Engineer: The surface our binder covers is mostly loops, with exposed aromatic and acidic side chains. It belongs to a MIP18 family-like domain-containing protein from Chloroflexota.

The target sequence is: MEQVKTEDGLREALRAVIDPEIGMNVVELGLIRGIEIEPDRGHIIMIMTTPFCPYAPALLEQSRRTSQEYLGVPTTIEMGLEMWDPSMMEEGAADDWGLF

The starting minibinder, 94 residues long, is: SRLTMREFAELLERADSVDALLEIAYLFMEAVREVGLDPDDYRRLMDRASEFARAVERADRRGVSFEEIFRRYHGSFYSLLLIFRRYVREQRRR

Predicted structure:
């Protein structure tokens, strides 16, 4: 029996995609803002932590490709309109703010 | 003395003016200089900090309100803190 593809499973696959400046994955940073899964296609809405990021096109493509590999169907991605805020990070992702 | 990452975050959350944001950016640049990062890491981080400061200054000159400047750019400063944390951690492991 083949495993059902889910939004949670897709997020777990996307943890392999690392923001090259910050060194944290795109899921724990809260960059994946929307996921649409259909039987014959997928679509992802993703944002960047800053408008100054020169790596945005590569990070978007890596996320699209990883999502497509998990879903097994044609998958598209778009940049969302939300401004990133640290409250979007997963609980505990930046617990060591006071450490350096 | 050198500010910690938490102290920078606290200063940012208390900022109530463009001048406060710019002061925070300049204190950050000082902290980066004092750590002694690899030249490439130092340059990248300083360039990003300068981009932040210039974007804030440009918006202010164009009459953008502080509230809107903060909404647009406070996340960018948090990203600088995360990048700095990464570079410091990588340097300590060497």
């Amino acid at each position: 029996m083949e495993q059902v593809k889910t939004e949670d499973g897709l997020r777990e696959a996307l943890r392999a995609v690392i923001d090259p400046e910050i060194g944290m994955n795109v899921v724990e940073l809260g960059l994946i803002r929307g996921i649409e899964i259909e039987p014959d296609r997928g679509h992802i809405i993703m944002i960047m932590t800053t408008p100054f990021c020169p790596y945005a096109p590569a990070l978007l493509e890596q996320s699209r490709r990883t999502s497509q590999e998990y879903l097994g169907v044609p998958t598209t991605i778009e940049m969302g309109l939300e401004m990133w805020d640290p409250s979007m990070m997963e609980e505990g992702a930046a617990d060591d703010w006071g450490l350096f | 003395s050198r500010l910690t990452m938490r102290e920078f975050a606290e200063l940012l959350e208390r900022a109530d003016s463009v001048d406060a944001l710019l002061e925070i950016a300049y204190l950050f640049m000082e902290a980066v200089r004092e750590v002694g990062l690899d030249p490439d890491d130092y340059r990248r981080l300083m360039d990003r900090a300068s981009e932040f400061a210039r974007a804030v200054e440009r918006a202010d000159r164009r009459g953008v309100s502080f509230e809107e400047i903060f909404r647009r750019y406070h996340g960018s400063f948090y990203s600088l803190l995360l990048i700095f944390r990464r570079y410091v951690r990588e340097q300590r492991r060497r």

How do they meet?

Analyst: Every structure and outcome here is predicted by computation, not measured. Binder helix 4 runs across target I22, T50, W84 and W97. Helix 3 meets target E21 and F52, and helix 1 meets the target's tail. Each design makes changes to the best binder so far, the reference, and is compared with it. The changes carry forward only if the design does better.

Engineer: Take R71V, L81Y and L82I in helix 4. R71 grazes target M83, both leucines touch target W97, and L82 also meets target I22 and M24. Does this design hold on more tightly?

Analyst: Seemingly not; its predicted grip loosens greatly. V71 still grazes its neighbor, Y81 finds no lasting partner, and I82 keeps only target W97. Binder R85 also loses its salt bridge to target D96. The leucines' shape probably suits this hydrophobic patch better.

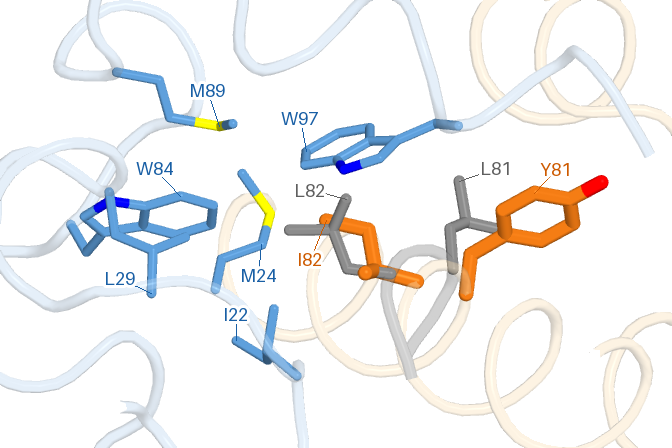
Binder changes L82I and L81Y near target I22, M24 and W97, with old side chains gray, new ones orange and target residues blue. Each close-up shows one of several predicted models, with close polar atoms joined by dashes; only those that persist from model to model count as bonds in the text.

Engineer: R48 in helix 3 pairs with target E21 and touches target F52, hydrogen bonding to its backbone. R85 and R89 in helix 4 pair with target D96. Do R48W, R85K and R89Y bring stronger binding?

Analyst: No, predicted binding weakens sharply. W48 rests against target E21, K85 only brushes target W97, and Y89 has no stable contact. Losing these salt bridges together is the likely cost.

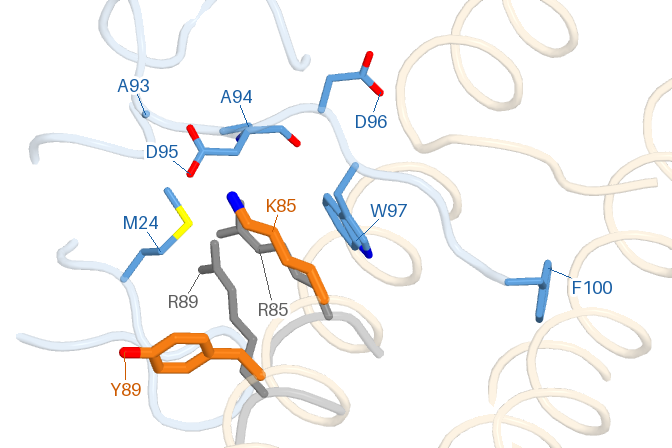
R85K and R89Y beside target D96 and W97.

Engineer: In helix 4, R72 skims target M83, G75 skims target T49 and W84, and L81 lies against target W97. Do R72Q, G75I and L81M help, hurt or make no difference?

Analyst: They are predicted to hurt badly. The binder cannot be placed reliably, so its contacts are unknown. One guess is that isoleucine needs more room than the glycine site offers.

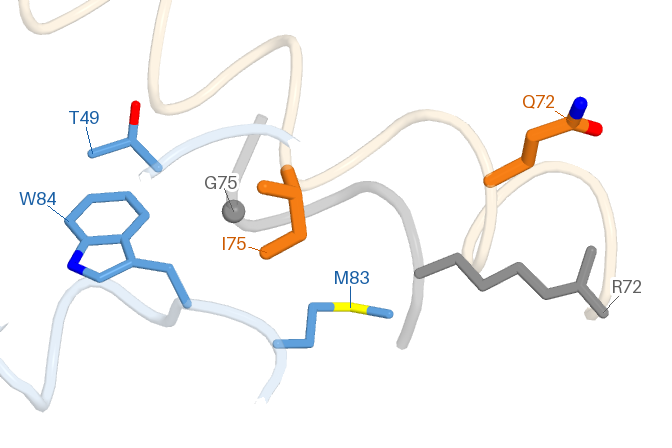
G75I and R72Q with target T49, M83 and W84.

Engineer: Also in helix 4, Y73 touches target F52, while S79 lightly meets target I22, T49, T50 and W84. Do Y73W and S79H raise, lower or preserve binding?

Analyst: They roughly preserve it in the prediction, and neither is kept. W73 stays on target F52, and H79 hydrogen bonds to target E21 and T49. Losses may offset that: binder E51 leaves target F52, and binder I83 leaves target I22.

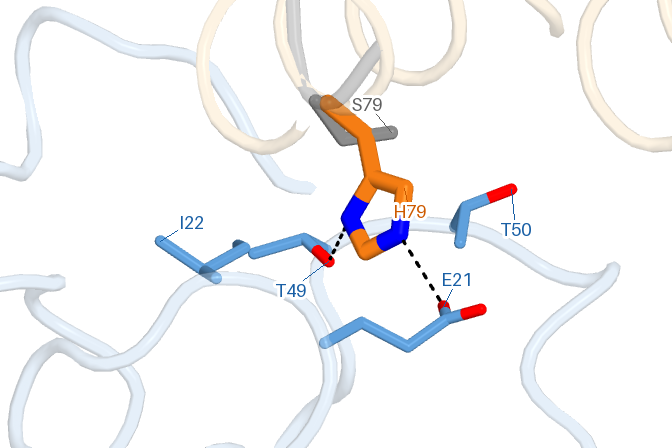
S79H among target E21, I22, T49 and T50.

Engineer: Consider R48V, Y78R and F84V. R48 holds target E21 and F52. In helix 4, Y78 nestles against target W84, P86 and W97, while F84 has no regular partner. Is the hold tighter?

Analyst: Seemingly not; the modelled hold is far looser, with no dependable arrangement of the complex. A charge among those nonpolar rings is plausibly costly, though the other changes may contribute.

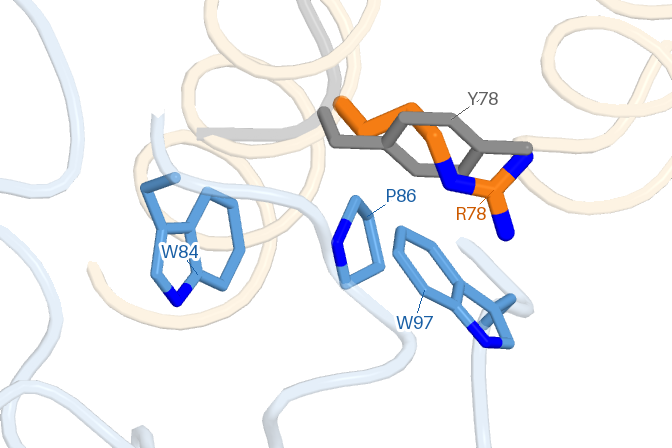
Y78R with target W84, P86 and W97.

Engineer: R48E and L81R replace the partners of target E21 and W97, respectively. Does stronger binding result?

Analyst: No, computed binding is much weaker. E48 still touches target F52 but puts a negative charge near target E21. R81 leaves target W97 and just reaches G98. Repulsion and lost hydrophobic contact probably both matter.

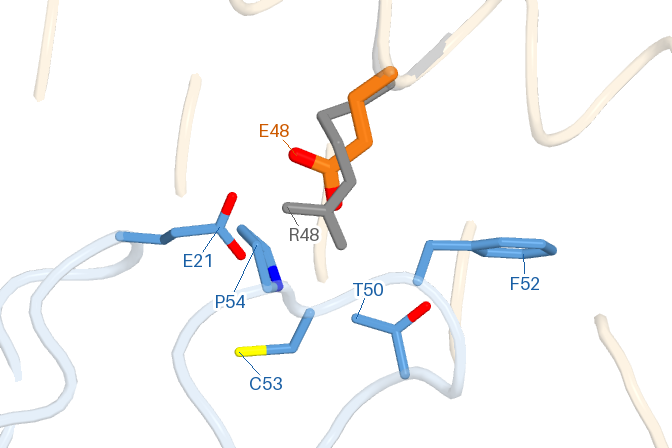
R48E near target E21 and F52.

Engineer: M5 in helix 1 touches target W97 and F100. In helix 4, H74 hydrogen bonds to target D85, and Y78 meets target W84, P86 and W97. How do you rate M5L, H74A and Y78W?

Analyst: They hurt predicted binding. L5 and W78 keep the same partners, while A74 loses target D85. That missing hydrogen bond is a possible cause, as is a subtly poorer fit of the others.

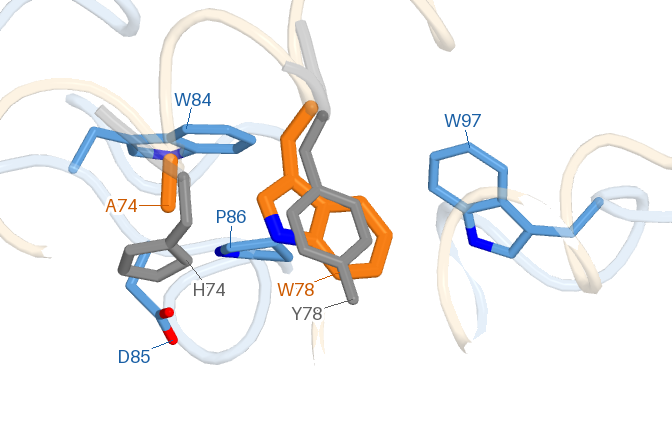
Y78W and H74A beside target W84, D85, P86 and W97.

Engineer: R6 in helix 1 makes a backbone hydrogen bond with target W97 and touches target G98. G75 skims target T49 and W84. Which way do R6V and G75A move binding?

Analyst: They lower predicted binding greatly. V6 touches target W97 without the backbone bond, and A75 presses against target W84. A looser target tail or crowding at binder position 75 could be responsible.

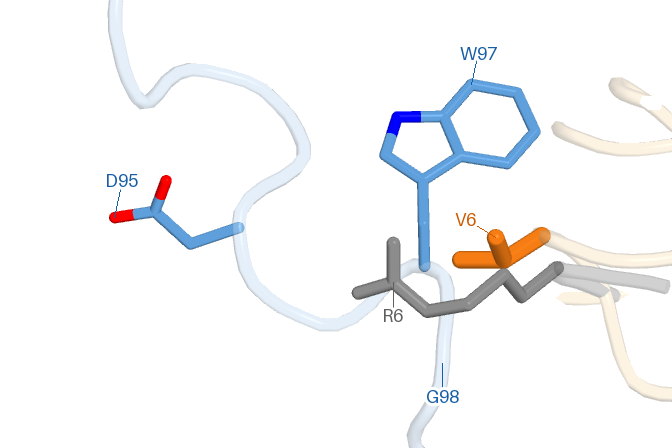
R6V near target D95, W97 and G98.

Engineer: In helix 3, R48 pairs with target E21, and both it and E51 touch target F52. F84 has no regular partner. Do R48Y, E51Q and F84L tighten the grip?

Analyst: Seemingly not; the predicted grip stays similar. Y48 hydrogen bonds to target E21 and touches target P54, Q51 keeps target F52, and L84 stays unengaged. Binder Y87 also bonds to target E21, so neutral hydrogen bonds may stand in for the salt bridge.

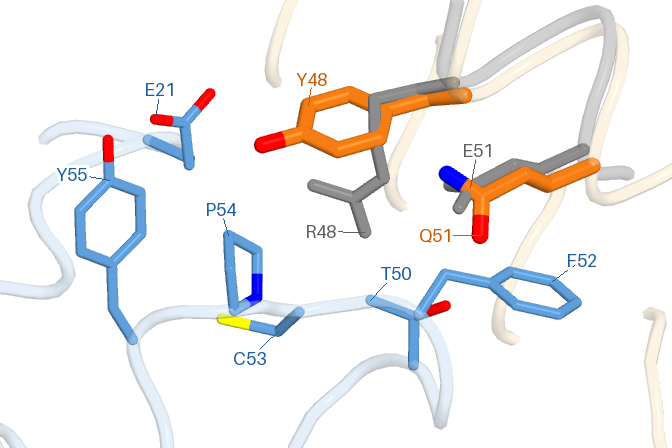
R48Y and E51Q with target E21, F52 and P54.

Engineer: E51 touches target F52, Y78 meets target W84, P86 and W97, and R89 pairs with target D96. Does the design with E51R, Y78T and R89V bind more strongly than the reference?

Analyst: No, binding is expected to weaken a great deal. R51 scarcely reaches target F52, and V89 loses target D96. T78 keeps the same neighbors, but its small side chain presumably covers less of them.

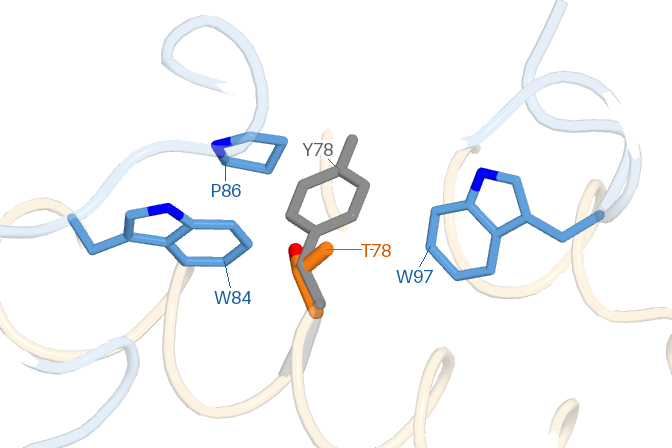
Y78T beside target W84, P86 and W97.

Engineer: Rate L3V with R89E. L3 sits in a loop with no lasting target contact, and R89 pairs with target D96.

Analyst: Neutral, by prediction. Neither new residue holds the target. Since even charge reversal is tolerated, the salt bridge from binder position 89 appears dispensable.

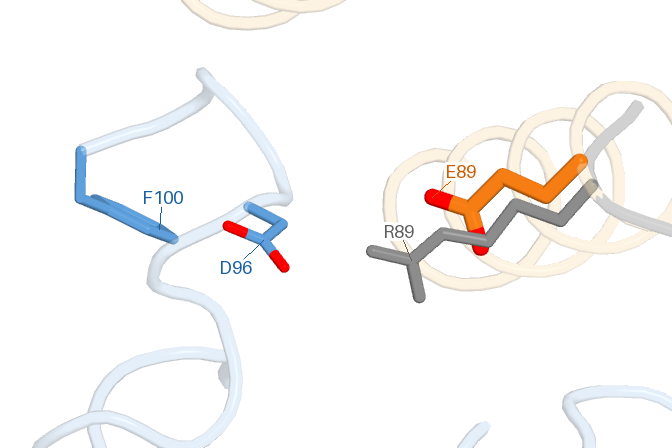
R89E near target D96 and F100.

Engineer: R48 holds target E21 and F52, H74 bonds to target D85, and I83 in helix 4 touches target E21 and I22. Do R48K, H74K and I83Y raise, lower or preserve binding?

Analyst: They lower computed binding steeply. K48 and K74 form salt bridges with target E21 and D85, but K48 loses target F52, and Y83 keeps only target E21. Charge pairing apparently cannot make up for a poorer fit here.

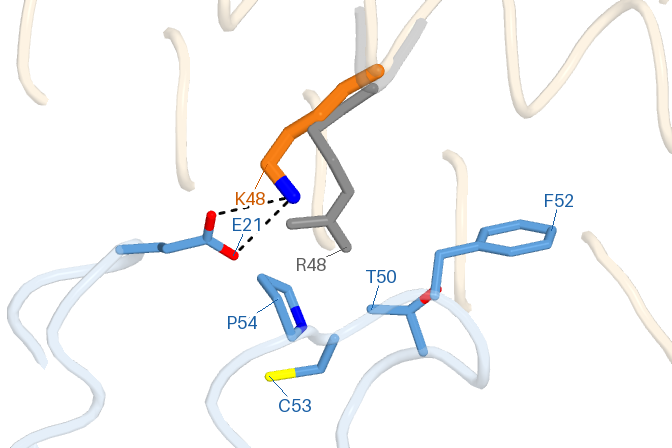
R48K with target E21 and F52.

Engineer: Now take E34T, R48M and R86H. E34 in helix 2 has no regular partner, and R48 holds target E21 and F52. R86 in helix 4 lies along target E21, I22 and G23, bonding to the backbone of target P20 and E21. Is the hold tighter?

Analyst: Seemingly not; the modelled hold stays similar. T34 remains unengaged, M48 makes only glancing contacts, and H86 lies along the same loop without hydrogen bonds. Binder S79 gains a hydrogen bond to target T49, perhaps compensating.

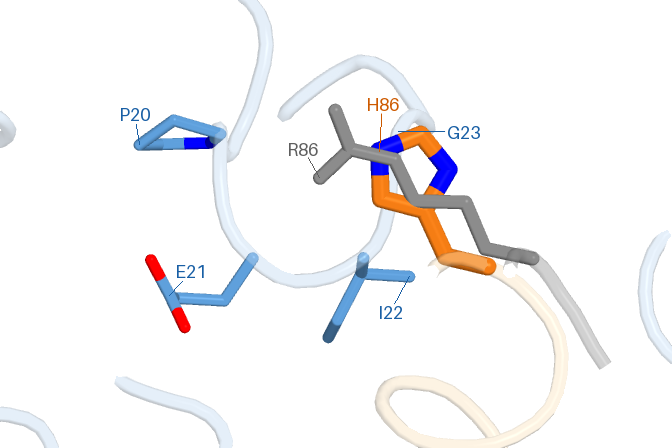
R86H beside target P20, E21, I22 and G23.

Engineer: In helix 4, S76 hydrogen bonds to target T50 and touches target F52, while L82 sits among target I22, M24 and W97. R48 holds target E21 and F52. Do R48W, S76D and L82N bring stronger binding?

Analyst: No, predicted binding is far weaker, and the binder's position is too uncertain to assign contacts. Asparagine would put a polar group in a hydrophobic patch, and aspartate would bring a charge up against target F52. Either could be costly, as could the bulky tryptophan.

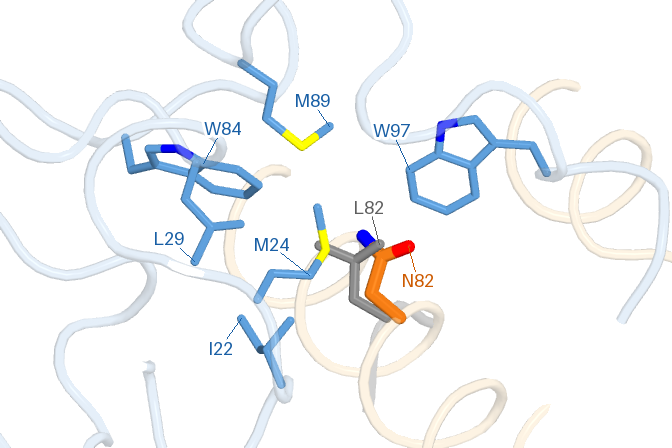
L82N, overlaid on the reference's pose, near target I22, M24, W84 and W97.

Engineer: I83 touches target E21 and I22, and R86 holds the target loop from P20 to G23. Do I83M and R86H help, hurt or make no difference?

Analyst: They help predicted binding, and this design becomes the reference, so both carry forward. Binder M83 touches target E21. H86 lies along target E21, I22 and G23 and bonds to the backbone of target P20, and binder S79 bonds to target T49. That S79 bond also appears in much poorer designs, so it cannot suffice. The new pair may fit the loop better, though neither change is isolated.

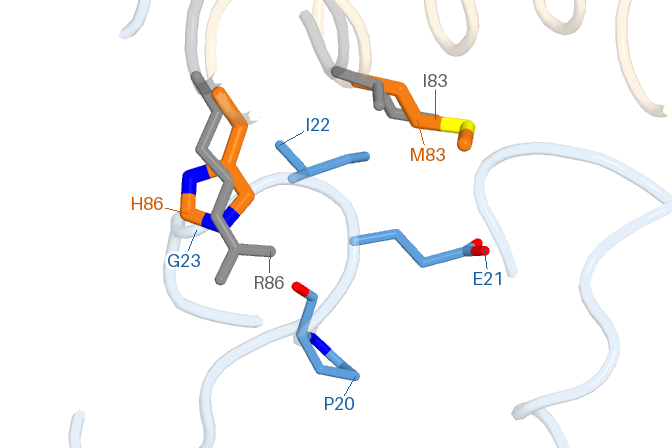
R86H and I83M along target P20, E21, I22 and G23.

Engineer: E51 and Y73 both touch target F52, and H74 hydrogen bonds to target D85. Do E51L, Y73W and H74K raise, lower or preserve binding?

Analyst: They raise predicted binding, and all three join the reference. L51 rests on target F52, W73 spans target P51 and F52, and K74 forms a salt bridge with target D85. Binder R6, R72 and L82 gain contact with target W97, M83 and W84, respectively, while binder A55 leaves target F52. A more hydrophobic cover for that ring and a charged partner for the aspartate plausibly work together. Y73W and H74K each appear in earlier designs that bring no gain, so the credit belongs to the combination.

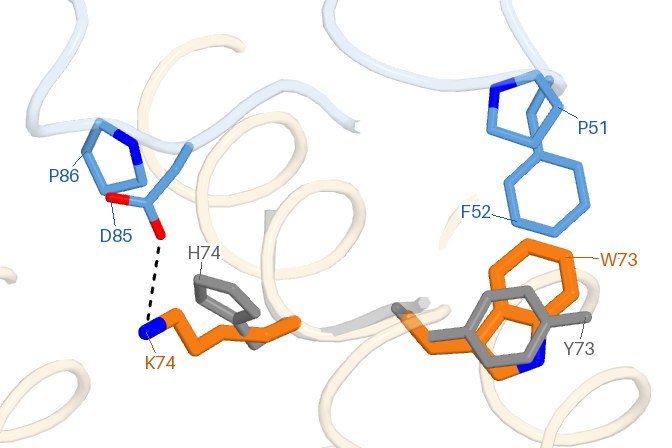
Y73W and H74K with target P51, F52 and D85.

Engineer: Consider M5L, S76A and M83K. M5 touches target W97 and F100, S76 bonds to target T50 and touches target F52, and binder M83 lies against target E21. Does this design hold on more tightly?

Analyst: Seemingly not; its computed grip loosens greatly. L5 keeps its partners and adds a backbone bond with target W97. K83 touches target E21 without forming a salt bridge. A76 only grazes target T49 and T50, and binder R48 slips off target F52. The missing serine hydroxyl is a likely culprit, since alanine's side chain cannot hydrogen bond, though the other changes may share the blame.

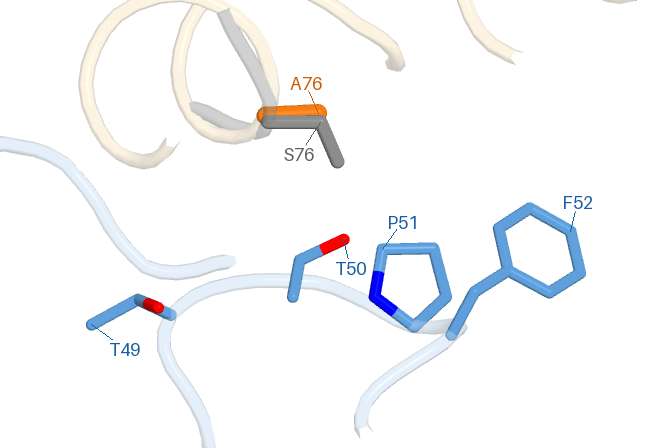
S76A beside target T49, T50 and F52.

Engineer: In the reference, R6 touches target W97 and bonds to its backbone, R48 pairs with target E21 and touches target F52, and Y78 meets target W84, P86 and W97. Do R6W, R48Q and Y78M bring stronger binding?

Analyst: No, modelled binding weakens sharply. W6 hardly reaches target W97, and M78 loses target W84. Q48 touches target F52 and bonds to its backbone, but gives up the salt bridge. Binder Y87 picks up a hydrogen bond to target E21, which apparently cannot offset losses spread across the interface.

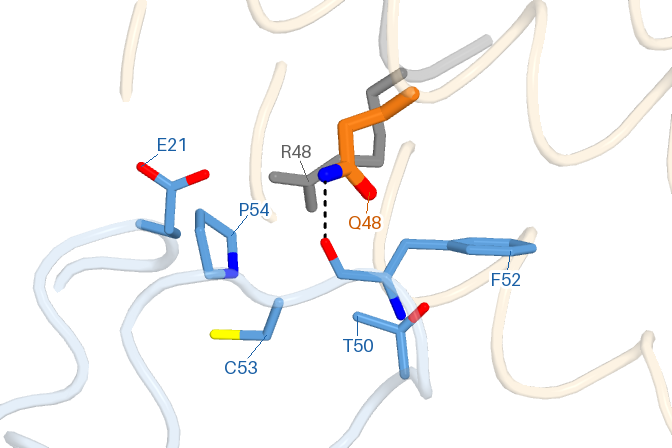
R48Q near target E21 and F52.

Engineer: R48 holds target E21 and F52, while Y87 in helix 4 only brushes target E21. How do you rate R48Y with Y87N?

Analyst: They hurt predicted binding. Y48 hydrogen bonds to target E21, and N87 has no lasting partner. Binder S76 and L82 also lose contact with target F52 and W84, respectively. In the earlier, neutral design with R48Y, Y87 bonds to target E21 as well. Tyrosine at position 48 may need that support, although the two designs differ elsewhere too.

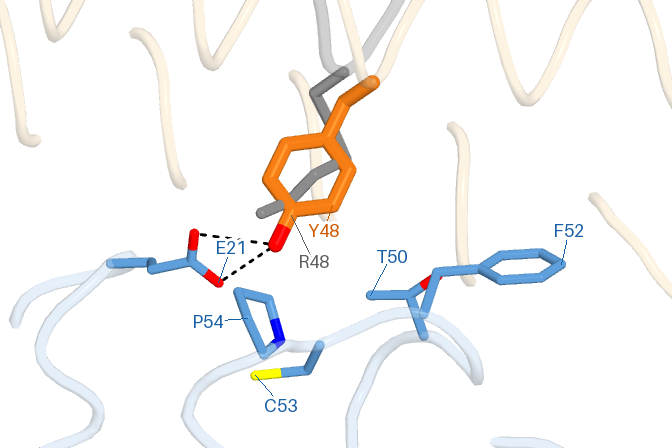
R48Y with target E21, F52 and P54.

Engineer: Which design is best overall?

Analyst: The one carrying E51L, Y73W, H74K, I83M and R86H. Its predicted binding is far better than that of the start, and its interface is modelled with confidence.

Its sequence is: SRLTMREFAELLERADSVDALLEIAYLFMEAVREVGLDPDDYRRLMDRASLFARAVERADRRGVSFEEIFRRWKGSFYSLLLMFRHYVREQRRR

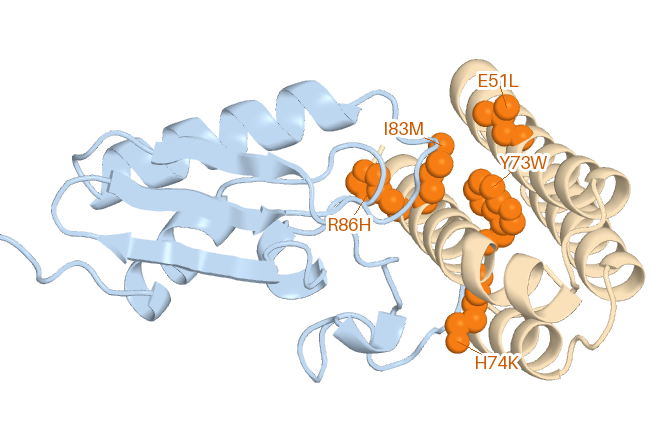
The whole final complex, with the target pale blue, the binder pale orange and the side chains that differ from the start as orange spheres.

Engineer: What does this target want from a binder?

Analyst: The predictions favor a hydrophobic center, with binder Y78, L81 and L82 covering the patch formed by target I22, W84, P86 and W97. Binder M5 and R6 hold the target's tail, while nonpolar L51 and aromatic W73 cover target F52. Methionine at binder position 83 and histidine at 86 together suit the loop around target E21.

Around that center they favor positive partners for the target's acids: binder R48 for E21, K74 for D85 and R85 for D96. Small hydroxyl side chains at binder positions 76 and 79 bond to target T50 and T49. Binder position 48 tolerates tyrosine or methionine in some settings, and the charge at 89 seems optional.

The predictions disfavor charged or small polar residues in the hydrophobic center, an acid facing target E21, replacing binder S76, and adding bulk at binder G75. Even swapping the central residues for other hydrophobic ones fares poorly. Because the changes come in groups, each of these preferences is an inference.